Histidine is the signature residue of this site: three histidines lie along one target helix, with leucine- and arginine-rich stretches nearby. The target is a Streptomyces nucleotide-binding universal stress protein of the UspA family, possibly a single domain of it, and the binder is a helical minibinder of 80 residues. All structures and effects described here come from computational prediction, not from measurement.

Target sequence: MSDRSTAPADEARVVVGVDGSESSLRALDMAAEEADRRGAALEMLYSASWPRRSRVPVTESDLDSIRVAAAVVLDDAGQRAQQRVPGLRTVPRIHTESLPADALVAASRTAALTVVGTRGHGGFSGLLVGSVSLRVAVHAQGPLLVVGDSREKEAAERGSVLVGLNSEADEAAVRFGFEEAARRGASLRVLHAWSLPRMPGRLQLPPREAEQAREAASELVRGAVHRLSGEHPGVSVSADEKGGSPPATLIEASRTADVMIVAVHRSARRRLGLQLGPVAHAVLHHAHCPVVIVPTPTG

Starting binder: MSEKEFRKFLMKKVLYYVKRGDYDGLLDFYYDVFGEPMQDVVIKINQVYYNMQFYYETGKFDEKSKELYFELEKEFKKLQ

In the starting model, the binder's third helix lies against target His281, His285 and His286, while its fourth reaches target Phe124, Leu127 and Leu128. Every swap is made in the binder, and each mutant is built on and compared with the best design so far.

## Mutant 1

The mutant carrying p.Phe54Gln, p.Glu67Asn and p.Glu71Lys is a far poorer predicted binder. Binder Phe54, in the third helix, originally rests against target Ile251, Ala282 and His286. In the fourth helix, Glu67 meets target Leu127, and Glu71 meets target Phe124 and Leu128. The mutant cannot be placed reliably, so its contacts are unknown. Putting a polar amide in a largely hydrophobic patch is a plausible cost, but the three swaps cannot be separated.

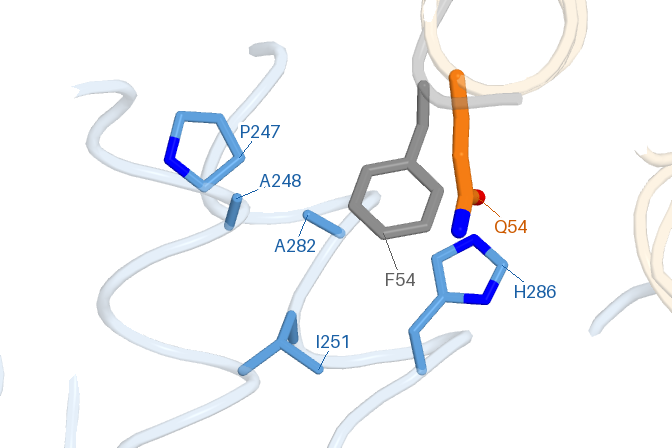
The p.Phe54Gln swap laid onto the earlier pose near target Ile251, Ala282 and His286, with the old side chain gray, the new one orange and target residues blue. The close-ups each come from a single predicted structure, whose polar contacts are dashed; the discussion ignores those that don't recur across predictions.

## Mutant 2

With p.Glu36Gln, p.Tyr50Arg and p.Glu67Asn, predicted affinity falls steeply. Beforehand, the binder's loop residue Glu36 forms a salt bridge with target Arg271, and Tyr50, in the third helix, covers target Gly277, Pro278 and His281. No dependable complex emerges afterwards. Glutamine lacks the charge for that bridge, and arginine replaces a flat ring with a flexible cation. Either could matter, as could Asn67, which the first mutant also carries.

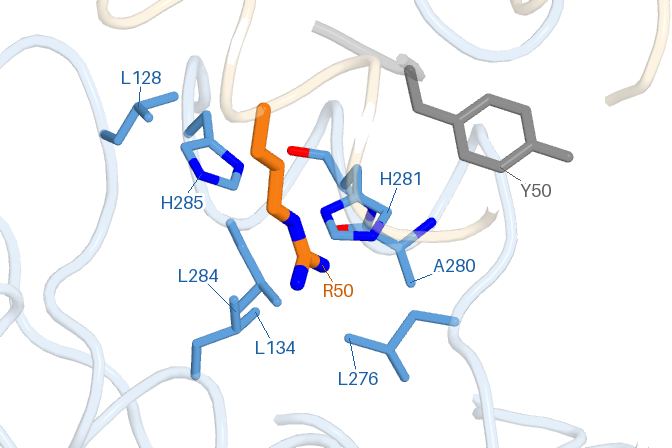
The p.Tyr50Arg swap laid onto the earlier pose, near target Leu276, His281 and His285.

## Mutant 3

The combination of p.Lys8Glu, p.Phe61Leu and p.Gln80Val is predicted to be advantageous. These positions lie in the binder's first helix, a loop and the C-terminus, and none holds a steady contact with the target before or after. The contacts therefore leave the gain unexplained. All three swaps are carried forward.

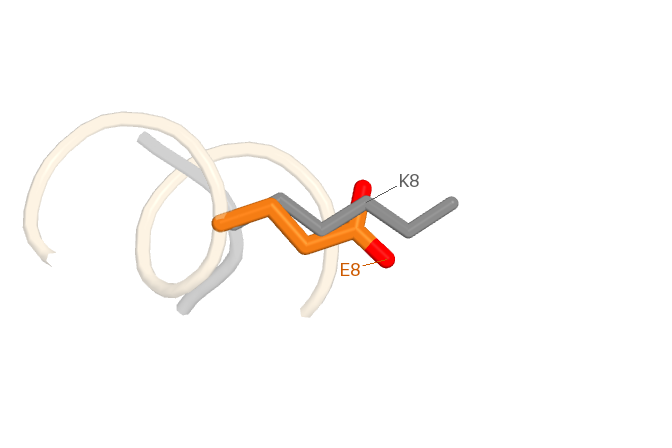
The p.Lys8Glu swap, with no target residue close enough to be drawn.

## Mutant 4

The single swap p.Lys44Phe gives a better predicted binder. Both side chains at this third-helix position only graze target Leu128, but the binder shifts on the target. Binder Glu3 and Phe6 now reach target Leu127, and Asp28 forms a salt bridge with target Arg53. In exchange, binder Tyr23 loses its hydrogen bond to target Gln275, Asp40 its salt bridge to target Arg135, and Asn46 its bond to the backbone of target Leu276. The benefit may come from this repositioning more than from direct contact by the ring. Phe44 is kept.

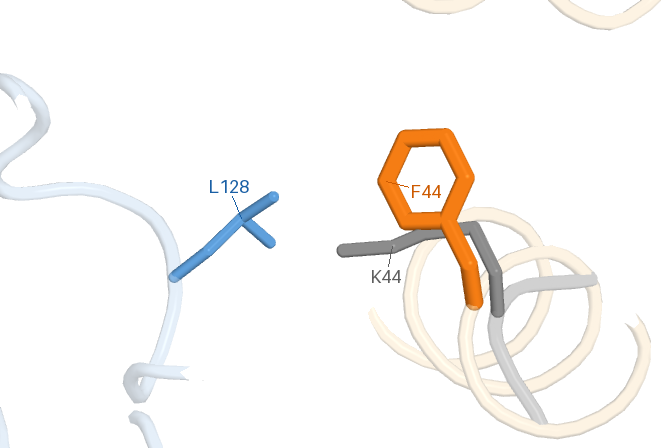
The p.Lys44Phe swap beside target Leu128.

## Mutant 5

Together, p.Glu36Arg, p.Tyr50Ile and p.Glu57Asn are predicted to be severely damaging. In the shifted pose, binder Glu36 hydrogen-bonds to target Ser131, including its backbone, Tyr50 still covers target Gly277, Pro278 and His281, and Glu57 brushes target Ser245. The mutant has no trustworthy placement. Reversing a charge near an arginine-rich surface and removing an aromatic ring are both credible causes, though neither is isolated.

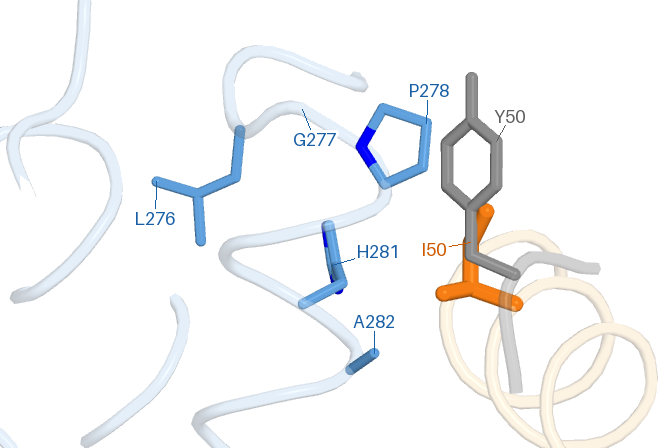
The p.Tyr50Ile swap near target Gly277, Pro278 and His281.

## Mutant 6

A binder with p.Arg7Ala, p.Pro37Arg and p.Gln39Lys is expected to be much weaker. Position 7 has no steady target contact in either form, and loop position 37 keeps its backbone hydrogen bond to target Ser131. Binder Gln39 lies against target Leu99 and Arg135, whereas Lys39 brings a positive charge close to that arginine. The bridge between binder Asp28 and target Arg53 also disappears. Repulsion is a reasonable inference, although losing the rigid proline may contribute.

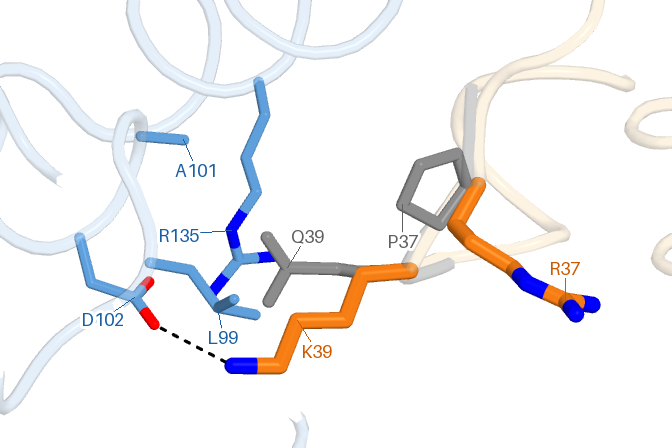
The p.Gln39Lys and p.Pro37Arg swaps near target Leu99, Asp102 and Arg135.

## Mutant 7

On its own, p.Asn46Ser is predicted to be tolerated, with essentially no change. Serine preserves the hydrogen bond that asparagine makes from the binder's third helix to target Gln275, suggesting that a smaller polar group suffices. Binder Phe34 loses touch with target Ser125, and Tyr50 with target Gly277, at no evident cost. The swap is not adopted at this step.

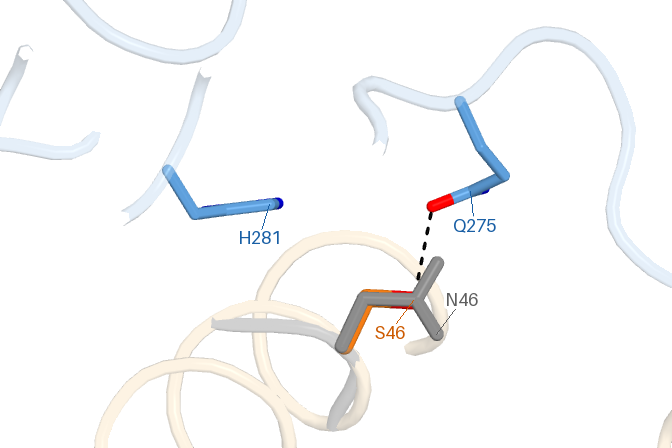
The p.Asn46Ser swap near target Gln275 and His281.

## Mutant 8

Predicted affinity holds about level with p.Tyr50Trp. The binder's new indole still lies against target Pro278 and His281, though no longer against Gly277. Aromatic faces pair well with proline and histidine rings, and either aromatic residue appears to serve. The best design so far retains Tyr50.

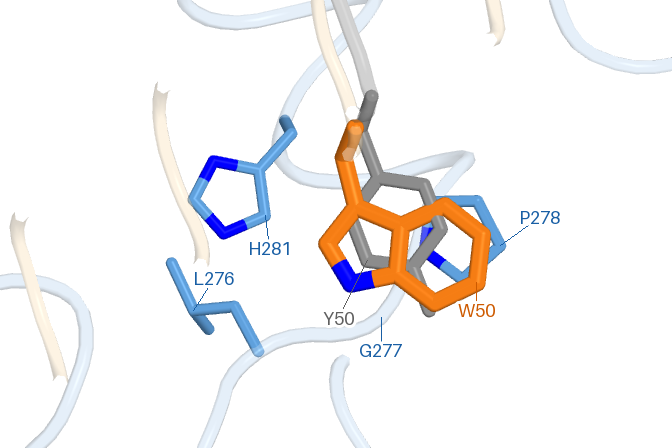
The p.Tyr50Trp swap beside target Gly277, Pro278 and His281.

## Mutant 9

The p.Tyr50Gly mutant is predicted to bind far worse. Glycine keeps none of the tyrosine's contacts with target Gly277, Pro278 and His281, and binder Asn46 loses its hydrogen bond to target Gln275. This single swap shows that position 50 matters in the model. The likely reason is the missing ring, perhaps compounded by glycine's tendency to loosen helices. The arginine and isoleucine mutants fit this reading, although both carry other swaps.

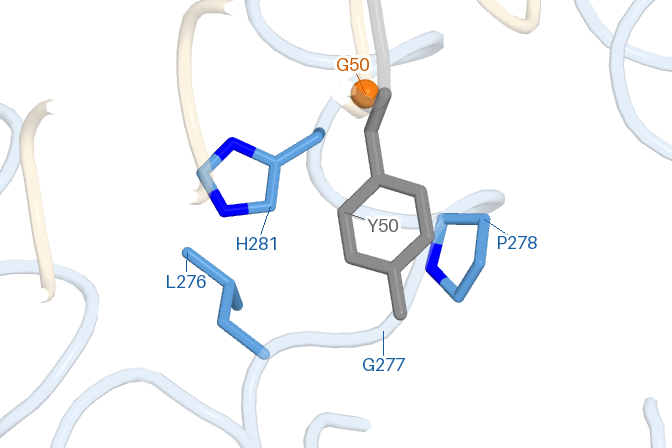
The p.Tyr50Gly swap opposite target Gly277, Pro278 and His281.

## Mutant 10

Predicted affinity falls sharply with p.Phe34Tyr, p.Glu36Ser and p.Ile43Val. In the binder's second helix, Tyr34 keeps the contact with target Leu128 but not with Ser125. Ser36 still bonds to target Ser131 but no longer to its backbone. The smaller Val43 touches target Leu134 and Val138 while losing Arg135. Binder Gln39 also parts from target Leu99 and Arg135, and a new hydrogen bond from binder Glu57 to target Ser245 does not compensate. Several modest losses may be adding up.

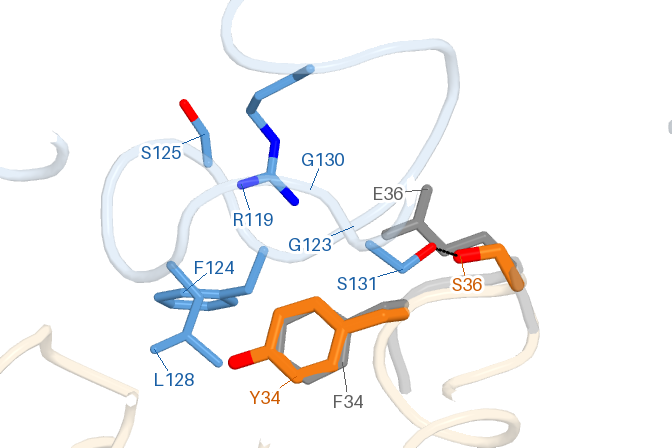
The p.Phe34Tyr and p.Glu36Ser swaps near target Ser125, Leu128 and Ser131.

## Mutant 11

With p.Val42Tyr, the design is expected to be a stronger binder. Val42, in the binder's third helix, has no steady target contact in the current pose, whereas the longer tyrosine just reaches target Arg271. Binder Asn46 trades its hydrogen bond to target Gln275 for bonds to target His281 and the Leu276 backbone. The gain may reflect a better fit along this target loop. Tyr42 joins the best design so far.

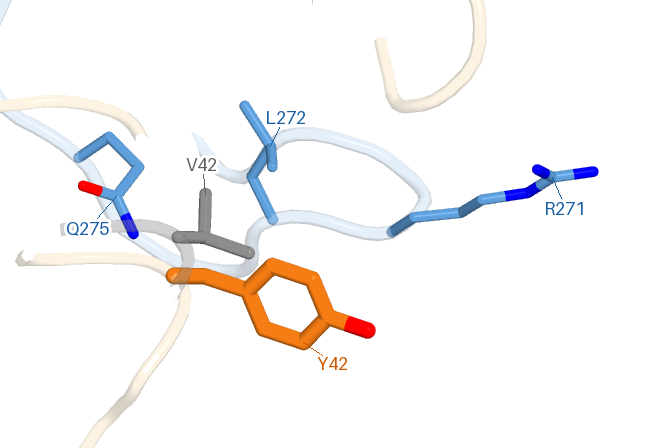
The p.Val42Tyr swap near target Arg271, Leu272 and Gln275.

## Mutant 12

The set p.Ile43Met, p.Phe54Ala and p.Leu79Asp yields a much poorer predicted binder. Beforehand, binder Ile43 sits against target Leu134, Arg135 and Val138, Phe54 nestles among target Pro247, Ile251, Ala282 and His286, and Leu79 skims target Arg271. The model cannot settle on a pose for the mutant. Alanine would leave the Phe54 patch largely empty, a plausible cause that the other swaps prevent us from confirming.

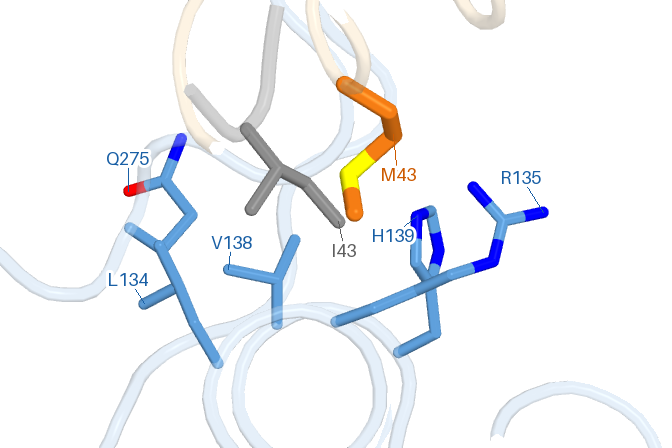
The p.Ile43Met swap near target Leu134, Arg135 and Val138.

## Mutant 13

The swap p.Phe44Ile is predicted to be highly damaging. Isoleucine loses the ring's slight contact with target Leu128, and binder Asn51 loses its hydrogen bond to target His285. New hydrogen bonds, from binder Gln39 to target Arg135 and from Tyr42 to target Arg271, do not offset this. The contacts hardly explain so large a drop. Since phenylalanine outperforms both lysine and isoleucine, its shape may matter more than hydrophobicity alone.

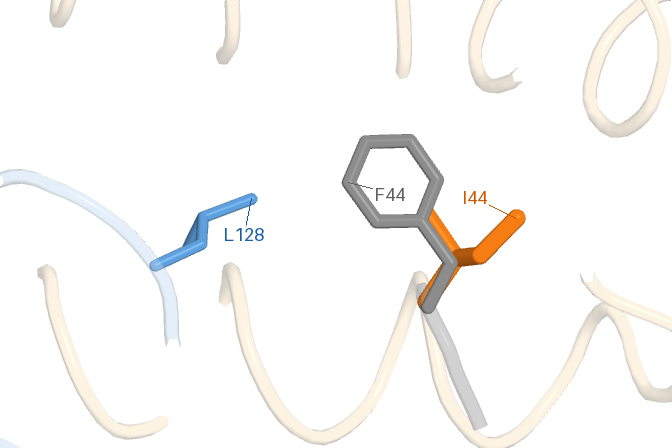
The p.Phe44Ile swap beside target Leu128.

## Mutant 14

With p.Arg7Trp, p.Asn46Ser and p.Gln53Met, predicted affinity rises. In the binder's first helix, Trp7 settles against target Leu128, where arginine has no steady contact. Ser46 gives up the asparagine's hydrogen bonds and lightly touches target Gly273, Leu274 and His281, while Met53, like glutamine, only grazes target Pro278. Binder Tyr42 gains a hydrogen bond to target Arg271, and Gln47 loses contact with target His281. Added hydrophobic burial by Trp7 is an attractive explanation, particularly as Ser46 alone is neutral in an earlier background, but it is not isolated. All three swaps are kept.

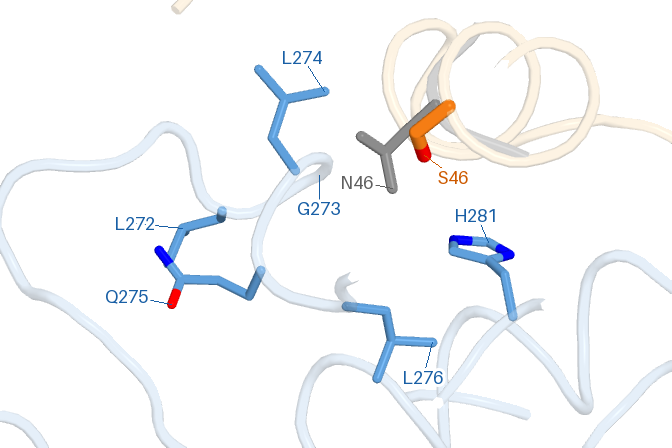
The p.Asn46Ser swap near target Gly273, Leu274 and His281.

## The final design and the target's preferences

Mutant 14 is the overall best, with a confidently modelled interface, and is predicted to bind far better than the starting design. It carries p.Arg7Trp, p.Lys8Glu, p.Val42Tyr, p.Lys44Phe, p.Asn46Ser, p.Gln53Met, p.Phe61Leu and p.Gln80Val.

Final binder: MSEKEFWEFLMKKVLYYVKRGDYDGLLDFYYDVFGEPMQDVYIFISQVYYNMMFYYETGKLDEKSKELYFELEKEFKKLV

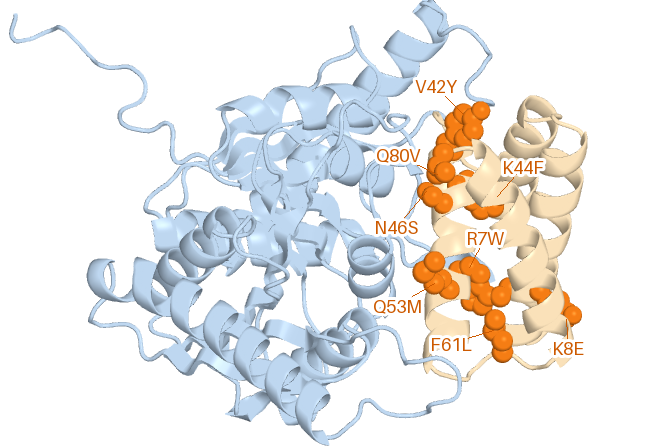
The whole final complex, with the target pale blue, the binder pale orange and side chains that differ from the start as orange spheres.

The predictions favor aromatic residues on the binder's third helix. Single swaps support tyrosine or tryptophan at position 50, over target Pro278 and His281, phenylalanine at 44, and tyrosine at 42, toward target Arg271. With evidence only from combined swaps, they also favor Phe54 in the patch around target Ile251 and Ala282, Ile43 against target Leu134 and Val138, and Phe34 and Trp7 against target Leu128.

The favored design surrounds these with polar partners: binder Gln47 and Asn51 bond to target His285 and His286 respectively, Glu36 bonds to target Ser131, and Asp28 and Asp32 pair with target Arg53. Position 46 accepts either asparagine or serine. The predictions argue against glycine at 50 and isoleucine at 44 and, more tentatively, against removing the ring at 54, replacing Glu36, or placing positive charge in the binder loop that faces target Arg135.